The target is a PEP-CTERM sorting domain-containing protein from Cyanobacteriota.

Target sequence: MMNSTLVRHSTLLAGVVTAISLSILTDTANAATIVNGGFETGNFSGWTLVNQPGGSGNWFVTSGSVSPQSAHSIPLPTEGTKFAVTDQSGPGSHVLFQDISLEAGFQHILSFNWIAENWDGRGLFNPGTMNQNTRPNQQFRIDLVPVGFTNWFAPSSSAGILTNILAPVAQNAPVNQWNNLTFDLTPWAGSTVRLAFREVDNQWFFNAGVDQVKIASTPVSVPEPNSTLGLFVLGSLGIGAIAKRKLNKKNQDDNLN

Starting binder sequence: SSRERRRLLIRQLAQLIARFRRFMDSVDDSDDPDYVADFIEQFDRQFGEVLRKLAEVMAEDDD

Co-folded model of the target and the binder:
Amino acid sequence: MMNSTLVRHSTLLAGVVTAISLSILTDTANAATIVNGGFETGNFSGWTLVNQPGGSGNWFVTSGSVSPQSAHSIPLPTEGTKFAVTDQSGPGSHVLFQDISLEAGFQHILSFNWIAENWDGRGLFNPGTMNQNTRPNQQFRIDLVPVGFTNWFAPSSSAGILTNILAPVAQNAPVNQWNNLTFDLTPWAGSTVRLAFREVDNQWFFNAGVDQVKIASTPVSVPEPNSTLGLFVLGSLGIGAIAKRKLNKKNQDDNLN
Amino acid sequence: SSRERRRLLIRQLAQLIARFRRFMDSVDDSDDPDYVADFIEQFDRQFGEVLRKLAEVMAEDDD
Repeated sequence: MMNSTLVRHSTLLAGVVTAISLSILTDTANAATIVNGGFETGNFSGWTLVNQPGGSGNWFVTSGSVSPQSAHSIPLPTEGTKFAVTDQSGPGSHVLFQDISLEAGFQHILSFNWIAENWDGRGLFNPGTMNQNTRPNQQFRIDLVPVGFTNWFAPSSSAGILTNILAPVAQNAPVNQWNNLTFDLTPWAGSTVRLAFREVDNQWFFNAGVDQVKIASTPVSVPEPNSTLGLFVLGSLGIGAIAKRKLNKKNQDDNLN
Repeated sequence: SSRERRRLLIRQLAQLIARFRRFMDSVDDSDDPDYVADFIEQFDRQFGEVLRKLAEVMAEDDD
């Protein structure tokens, strides 16, 4: 007759190992996703557009070479056949955004390619707002904002943002060429955030471009298991197995007689 | 082709004129005169350059 106490301890240990194993297995799926980050759908599926009322222009999906509205020279896409670009024939302020859910327990690295095409040669004008009616104004910036944020054209461009990802492009920035940027979104893991590409222009022709918006998510490294705790668990299992084997052998000898 | 280049340059002239008209229609006494002057200078320079390019394309077509 097997000892009921020993059977209960074995069942408890197996339950704990199973629970730990299941927790580890559930950490691997769908940590974060950018929908249509390369714009290869040919439209803004997955994205939301907001334009300041009373202005000109928009964000467009384009194949490059000639800008969609002002007919200015723009580059080709960095990859694939399409990218997102702003264009306007007069004052305009334009937002392209997507809400991103960031799974807890993962490192989340955002990456994208960006360009600012400045046609007047005098650099860009940042009066501290993305409002098309404050002159002179000509900027491209990328911000992380709370979900539900709508205050795009307020007197202060940074009011209510979580963080600035791309500072407003200035005269000394690498304009008129594609640039790559990576940004660590891990501080916001466990929440949903709004990634926003913001362009304003009320001066000379200006085109902001974005391509290959991606997020790479990897599990946060689990601290090395407590070697002492691991040794206790392995030792306990080993001691239990030895004791169980000795108890079973003793019980078997008693029963055979 | 020279036909495609000519069409693009004509479109660029139209866009330059449209941008200039929208800017000048919005100018009032509160605007800094230096910024208004800068805008007019940009228009003059770029409009002239596109006209020059168009003349070159049309001369190529005559050959």

All structures and effects on binding described here come from computational prediction, not from measurement.

## Mutant 1: Q12K

Q12K is predicted to impair binding. In the starting design, Q12 on the binder's first helix lies against target A71 and hydrogen bonds to its backbone. Lysine replaces a neutral amide with a longer, charged side chain, which may fit this spot less well. The mutant cannot be placed reliably on the target, so its contacts are unknown. The starting design remains the parent.

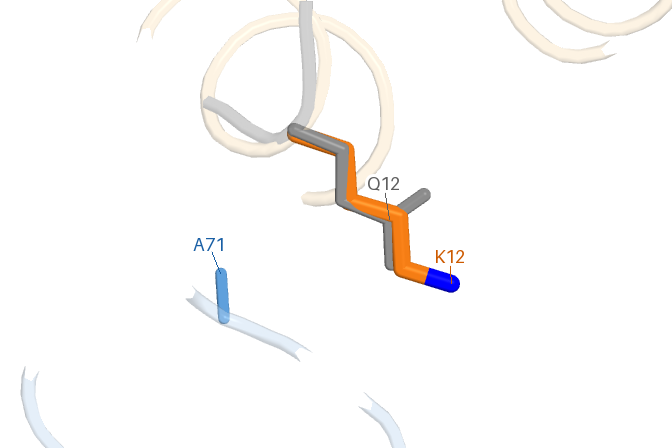
Q12K beside target A71, with the old side chain in gray, the new one in orange and target residues in blue. Here and below, any dashes link polar atoms that lie close in one sampled model; only those that persist from model to model count as bonds in the text.

## Mutant 2: Q15A+L16F

The pair Q15A+L16F is predicted to improve binding. On helix 1, A15 gives up glutamine's hydrogen bond to target S89, stays against S70 and now meets F205. Next door, F16 keeps leucine's contacts with target W204 and F205 and also reaches H72. A small side chain beside an aromatic one plausibly fits this ring-rich surface well, although their contributions cannot be separated. This mutant becomes the parent.

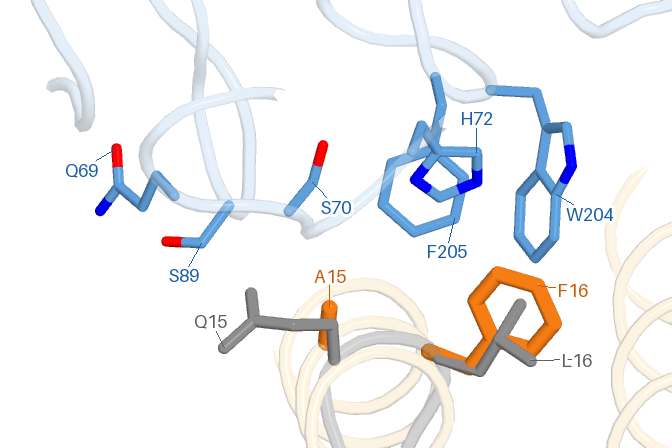
Q15A+L16F with target Q69, S70, H72, S89, W204 and F205.

## Mutant 3: R19W

R19W is predicted to improve binding greatly. R19, on helix 1, forms a salt bridge with target D201 and hydrogen bonds to the backbone of Q88, S89, Q203 and W204. Tryptophan trades these side-chain bonds for close contact with both Q88 to G90 and D201 to F205, while the backbone-to-backbone hydrogen bond with S89 survives. Elsewhere, binder R22 gains contact with target S56 and a bond to the S89 backbone, while F16 loses H72 and Q42 loses its bond to D120.

A broad, rigid ring probably fills the space between these target segments better than a flexible chain, and avoids the cost of stripping water from a charge. R19W is carried into the parent.

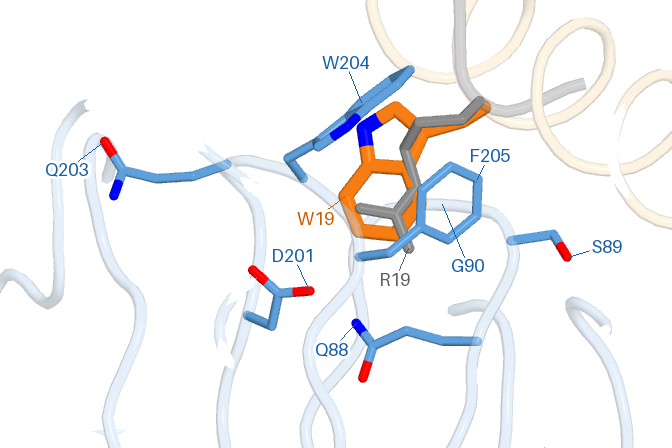
R19W among target Q88, S89, G90, D201, Q203, W204 and F205.

## Mutant 4: L8Y+A15L

With L8Y+A15L, binding is predicted to be severely impaired. In the parent, helix 1 rests L8 against target V66 and A15 against S70 and F205. Both substitutions add bulk, so crowding is a possible cause. However, the modelled complex is too uncertain to give new contacts, and neither substitution can be singled out. Both are dropped.

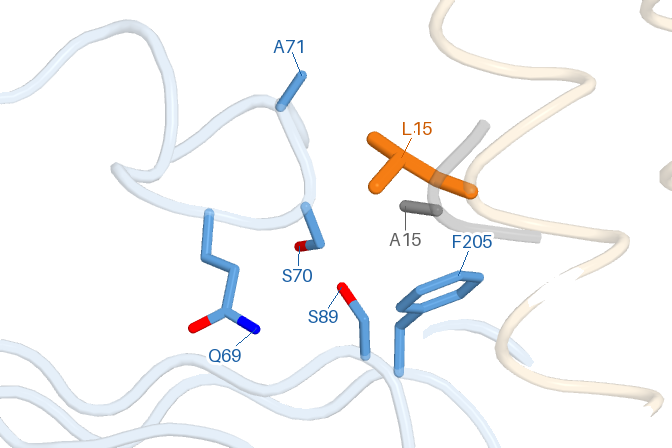
The A15L site with target Q69, S70, A71, S89 and F205.

## Mutant 5: V27I+F43V

V27I+F43V leaves predicted binding essentially unchanged. Binder position 27, in the loop between the helices, only grazes target R135 as either valine or isoleucine. On helix 2, V43 still contacts target W204, as F43 does. A smaller hydrophobic side chain seems sufficient there, but with no gain the parent stays as it is.

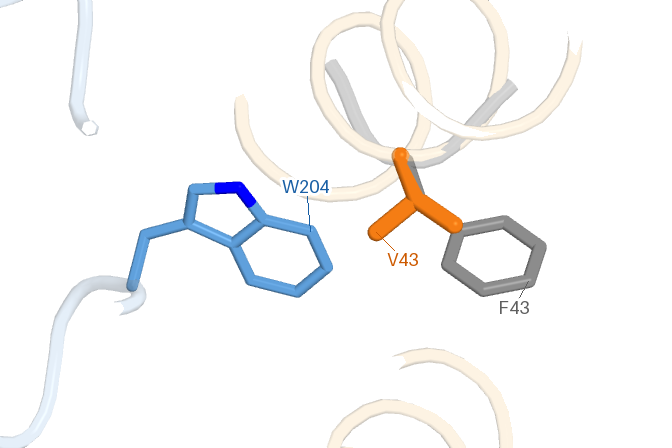
F43V beside target W204.

## Mutant 6: A15L+Y35F

A large impairment of binding is predicted for A15L+Y35F. L15 keeps contact with target S70 but loses F205. On helix 2, F35 retains tyrosine's contacts with target R135 and P136 and adds Q203, which binder F39 now also touches. Back on helix 1, W19 loses its backbone hydrogen bond with target S89, and R22 loses its bonds to S56 and S89.

Both mutants containing A15L fare very poorly, which suggests that leucine pushes helix 1 out of its seat. Neither tests it alone, so Y35F may contribute. The parent is retained.

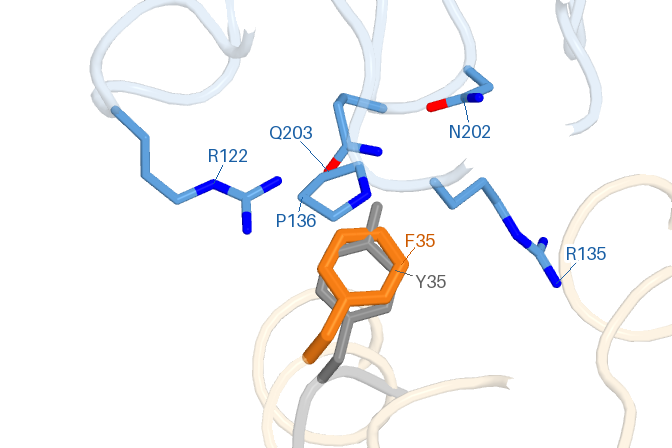
The Y35F site with target R122, R135, P136, N202 and Q203.

## Mutant 7: Q42I+Q46L

Predicted binding hardly moves with Q42I+Q46L, both on helix 2. I42 keeps the contacts with target D120 and W204 and adds R122. L46 touches D120 but gives up glutamine's contact with W204 and its hydrogen bonds to W204 and the W119 backbone. Elsewhere, binder F20 reaches target W204, D38 forms a salt bridge with R122, and W19 exchanges Q203 for P91. The gains and losses may cancel, or these bonds may simply matter little. Neither substitution is kept.

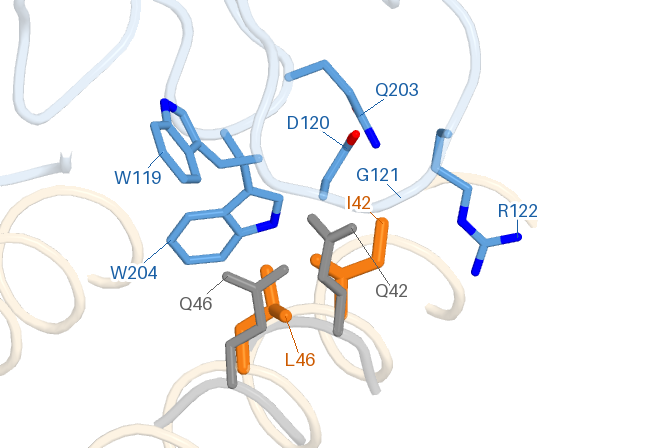
Q42I+Q46L with target W119, D120, G121, R122, Q203 and W204.

## Mutant 8: W19K+R22H

W19K+R22H is predicted to impair binding. K19 restores a salt bridge with target D201 and hydrogen bonds to the S89 and Q203 backbones, but covers less of the site than tryptophan. One helical turn along, H22 touches target G90 and P91 and lacks arginine's bonds to S56 and S89. Binder Y35 also loses contact with R135. The result agrees with a preference for a ring over a charge at position 19, though R22H could account for the loss. The parent keeps W19 and R22.

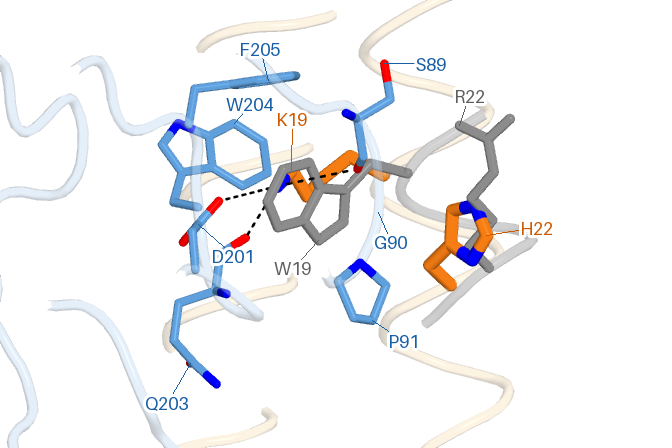
W19K+R22H with target S89, G90, P91, D201, Q203, W204 and F205.

## Mutant 9: L8Y+Q46Y

Introducing L8Y+Q46Y is predicted to impair binding. Y8 keeps the contact with target V66 and also reaches A71, hydrogen bonding to its backbone. Y46 stays against target W204 but loses glutamine's bonds to W119 and W204, and binder Q42 parts from D120. Since mutant 7 tolerates losing those bonds, the bulk of one or both tyrosines is a likelier explanation. This pair is discarded.

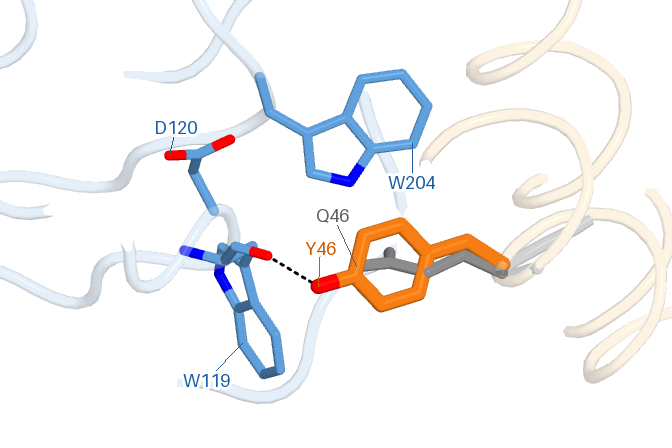
The Q46Y site with target W119, D120 and W204.

## Mutant 10: R22H

On its own, R22H is predicted to impair binding. Arginine lies against target S56 and G90 and hydrogen bonds to S56 and the S89 backbone. The shorter histidine instead meets P91 and bonds to R135. Binder W19 also rearranges, gaining P91 and a bond to the Q88 backbone but losing its close fit against Q88 and Q203 and its backbone bond with S89.

Arginine's reach therefore seems to help seat this part of helix 1. The result also shows why the loss in mutant 8 cannot be assigned to W19K alone. R22 stays.

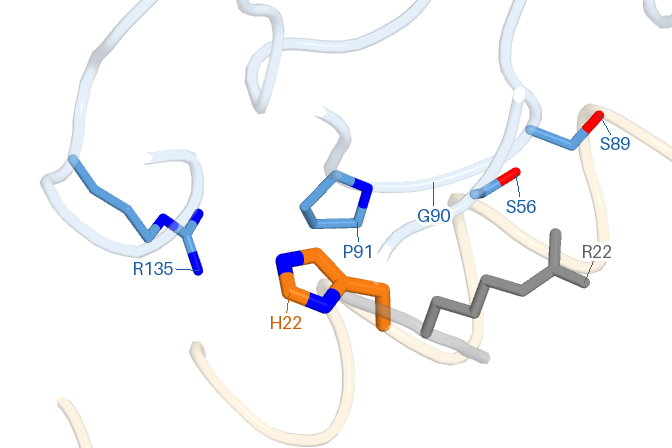
R22H with target S56, S89, G90, P91 and R135.

## Mutant 11: A15I+D38Q

For A15I+D38Q, the prediction is impaired binding. I15 keeps alanine's contacts with target S70 and F205 and adds S89. Position 38, on helix 2, makes only marginal contact with target R122 before and after. Along helix 1, Q12 gains a bond to the target's S70 backbone and F16 regains H72, while R11 loses A71 and R22 loses its close contact with S56.

These shifts suggest that the helix adjusts to a branched side chain at position 15, echoing the leucine mutants, although removing the D38 charge may also matter. The parent is unchanged.

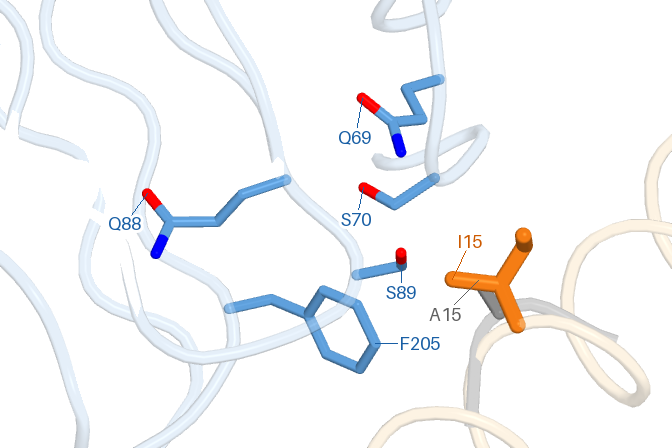
The A15I site with target Q69, S70, Q88, S89 and F205.

## Mutant 12: F23Y

F23Y has no appreciable effect on predicted binding. This helix 1 residue touches target R135, and with the added hydroxyl it also reaches N202. Meanwhile, binder Y35 loses its contact with R135. Either ring appears acceptable beside these polar residues, and the parent keeps F23.

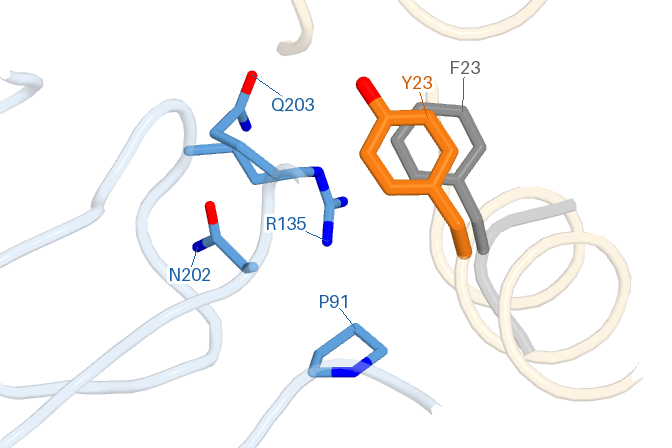
F23Y with target P91, R135, N202 and Q203.

## Mutant 13: F39Q+Q46S

Binding is predicted to stay about the same with F39Q+Q46S. On helix 2, F39 rests against target W204, whereas Q39 only brushes R122, Q203 and W204. S46 still touches W204 but forms neither the bond to it nor the one to W119. As in mutant 7, the Q46 hydrogen bonds look dispensable, and here the F39 ring does too. The substitutions are not carried forward.

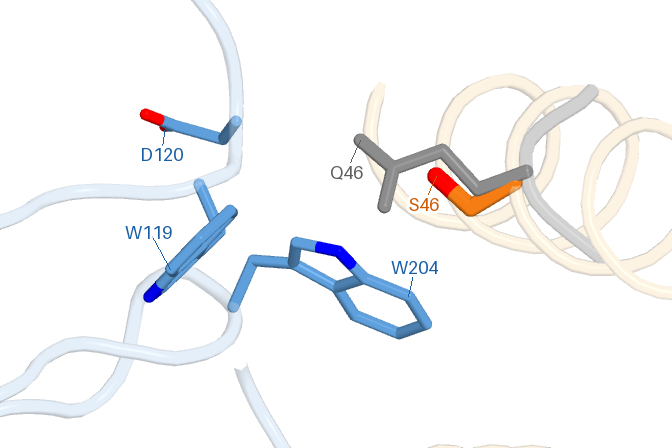
The Q46S site with target W119, D120 and W204.

## Mutant 14: L8T+Q42I

Together, L8T+Q42I are predicted to improve binding. The smaller, more polar T8 keeps the contact with target V66, and nearby binder R11 gains a hydrogen bond to the S67 backbone. I42 stays against target W204 and exchanges D120 for R122.

Threonine may let helix 1 settle closer, and isoleucine offers a nonpolar surface to W204. Q42I brings no net gain alongside Q46L in mutant 7, but that does not establish which substitution helps here. Both enter the parent.

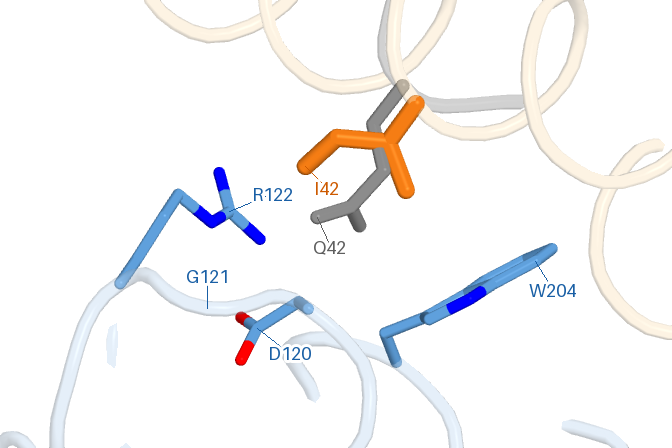
The Q42I site with target D120, G121, R122 and W204.

## Mutant 15: F39Y

The single substitution F39Y is predicted to impair binding. Both rings lie against target W204, so the contacts do not explain the loss. Polarity alone is an unconvincing reason, because glutamine is tolerated here in mutant 13. The hydroxyl may fit poorly when held at the tip of a rigid ring. F39 is retained.

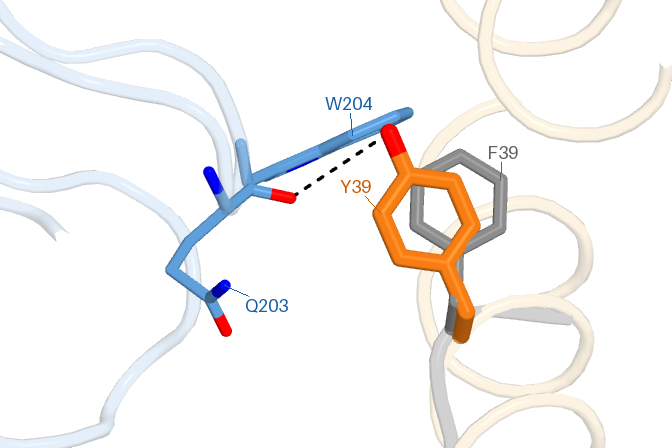
F39Y beside target Q203 and W204.

## Mutant 16: Q12N

Q12N is predicted to impair binding sharply. Asparagine still touches target A71, but replaces glutamine's hydrogen bond to that backbone with bonds to H72 and the S70 backbone. Binder R11 loses its bond to S67, and W19 gains contact with P91 but loses its backbone bond with S89.

The shorter amide apparently finds partners at the expense of the placement of helix 1. Taken with Q12K, this suggests that position 12 needs both the length and the chemistry of glutamine, which the parent keeps.

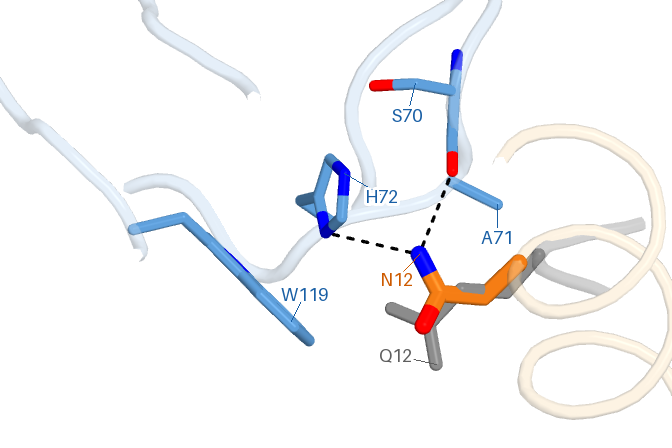
Q12N with target S70, A71, H72 and W119.

## Mutant 17: F16V+S26Y

F16V+S26Y makes little difference to predicted binding. V16 keeps target W204 and F205 but no longer reaches H72. At the end of helix 1, Y26 preserves serine's hydrogen bonds with target R135, lies against P91, R135 and N202, and adds bonds to N202 and the Q132 backbone. Binder D38 gains a salt bridge with R122, while T8 loses V66. The new contacts may offset the lost ones, or neither may matter much. The parent stands.

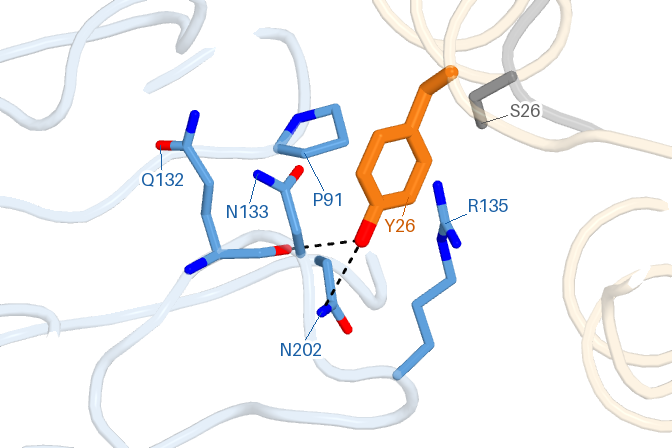
The S26Y site with target P91, Q132, N133, R135 and N202.

## What the predictions favor

The best design is mutant 14, which carries L8T+Q15A+L16F+R19W+Q42I. It has a confidently modelled interface and is predicted to bind far better than the starting design.

Final binder sequence: SSRERRRTLIRQLAAFIAWFRRFMDSVDDSDDPDYVADFIEIFDRQFGEVLRKLAEVMAEDDD

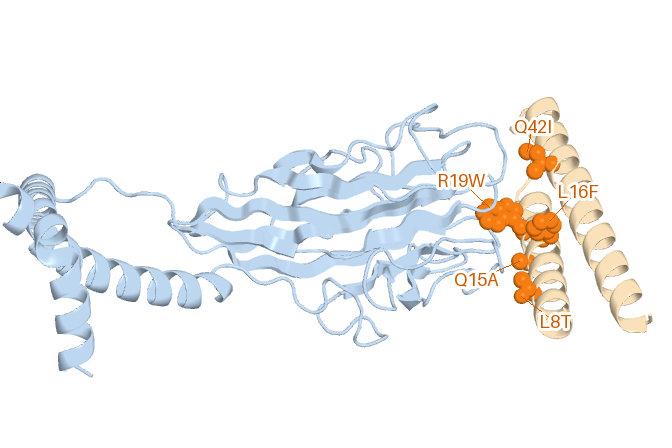
The final complex, with the target in pale blue, the binder in pale orange and side chains that differ from the start as orange spheres.

The target presents mostly loops, and the predictions place the main demands on binder helix 1. Above all, they favor tryptophan at position 19, between the target's Q88 to G90 and D201 to F205 segments. They also favor glutamine at 12, bonded to the A71 backbone, and arginine at 22, reaching S56 and S89. Evidence from paired substitutions supports alanine at 15, against S70 and F205, a hydrophobic side chain at 16, against W204 and F205, and a compact residue such as threonine at 8, beside V66.

Helix 2 surrounds target W204 with F39, I42, F43 and Q46, and appears more forgiving, since 39, 43 and 46 each accept a smaller side chain in paired mutants. Binder S26, D31 and Y35 engage target R135, though their importance is not isolated.

The predictions argue against lysine or asparagine at 12, histidine at 22 and tyrosine at 39. With less certainty, they disfavor leucine or isoleucine at 15, tyrosine at 8 and a return to a positive charge at 19. Extra hydrogen bonds do not by themselves improve predicted binding, and the favored side chains appear to be those that keep helix 1 seated with W19 between its loops.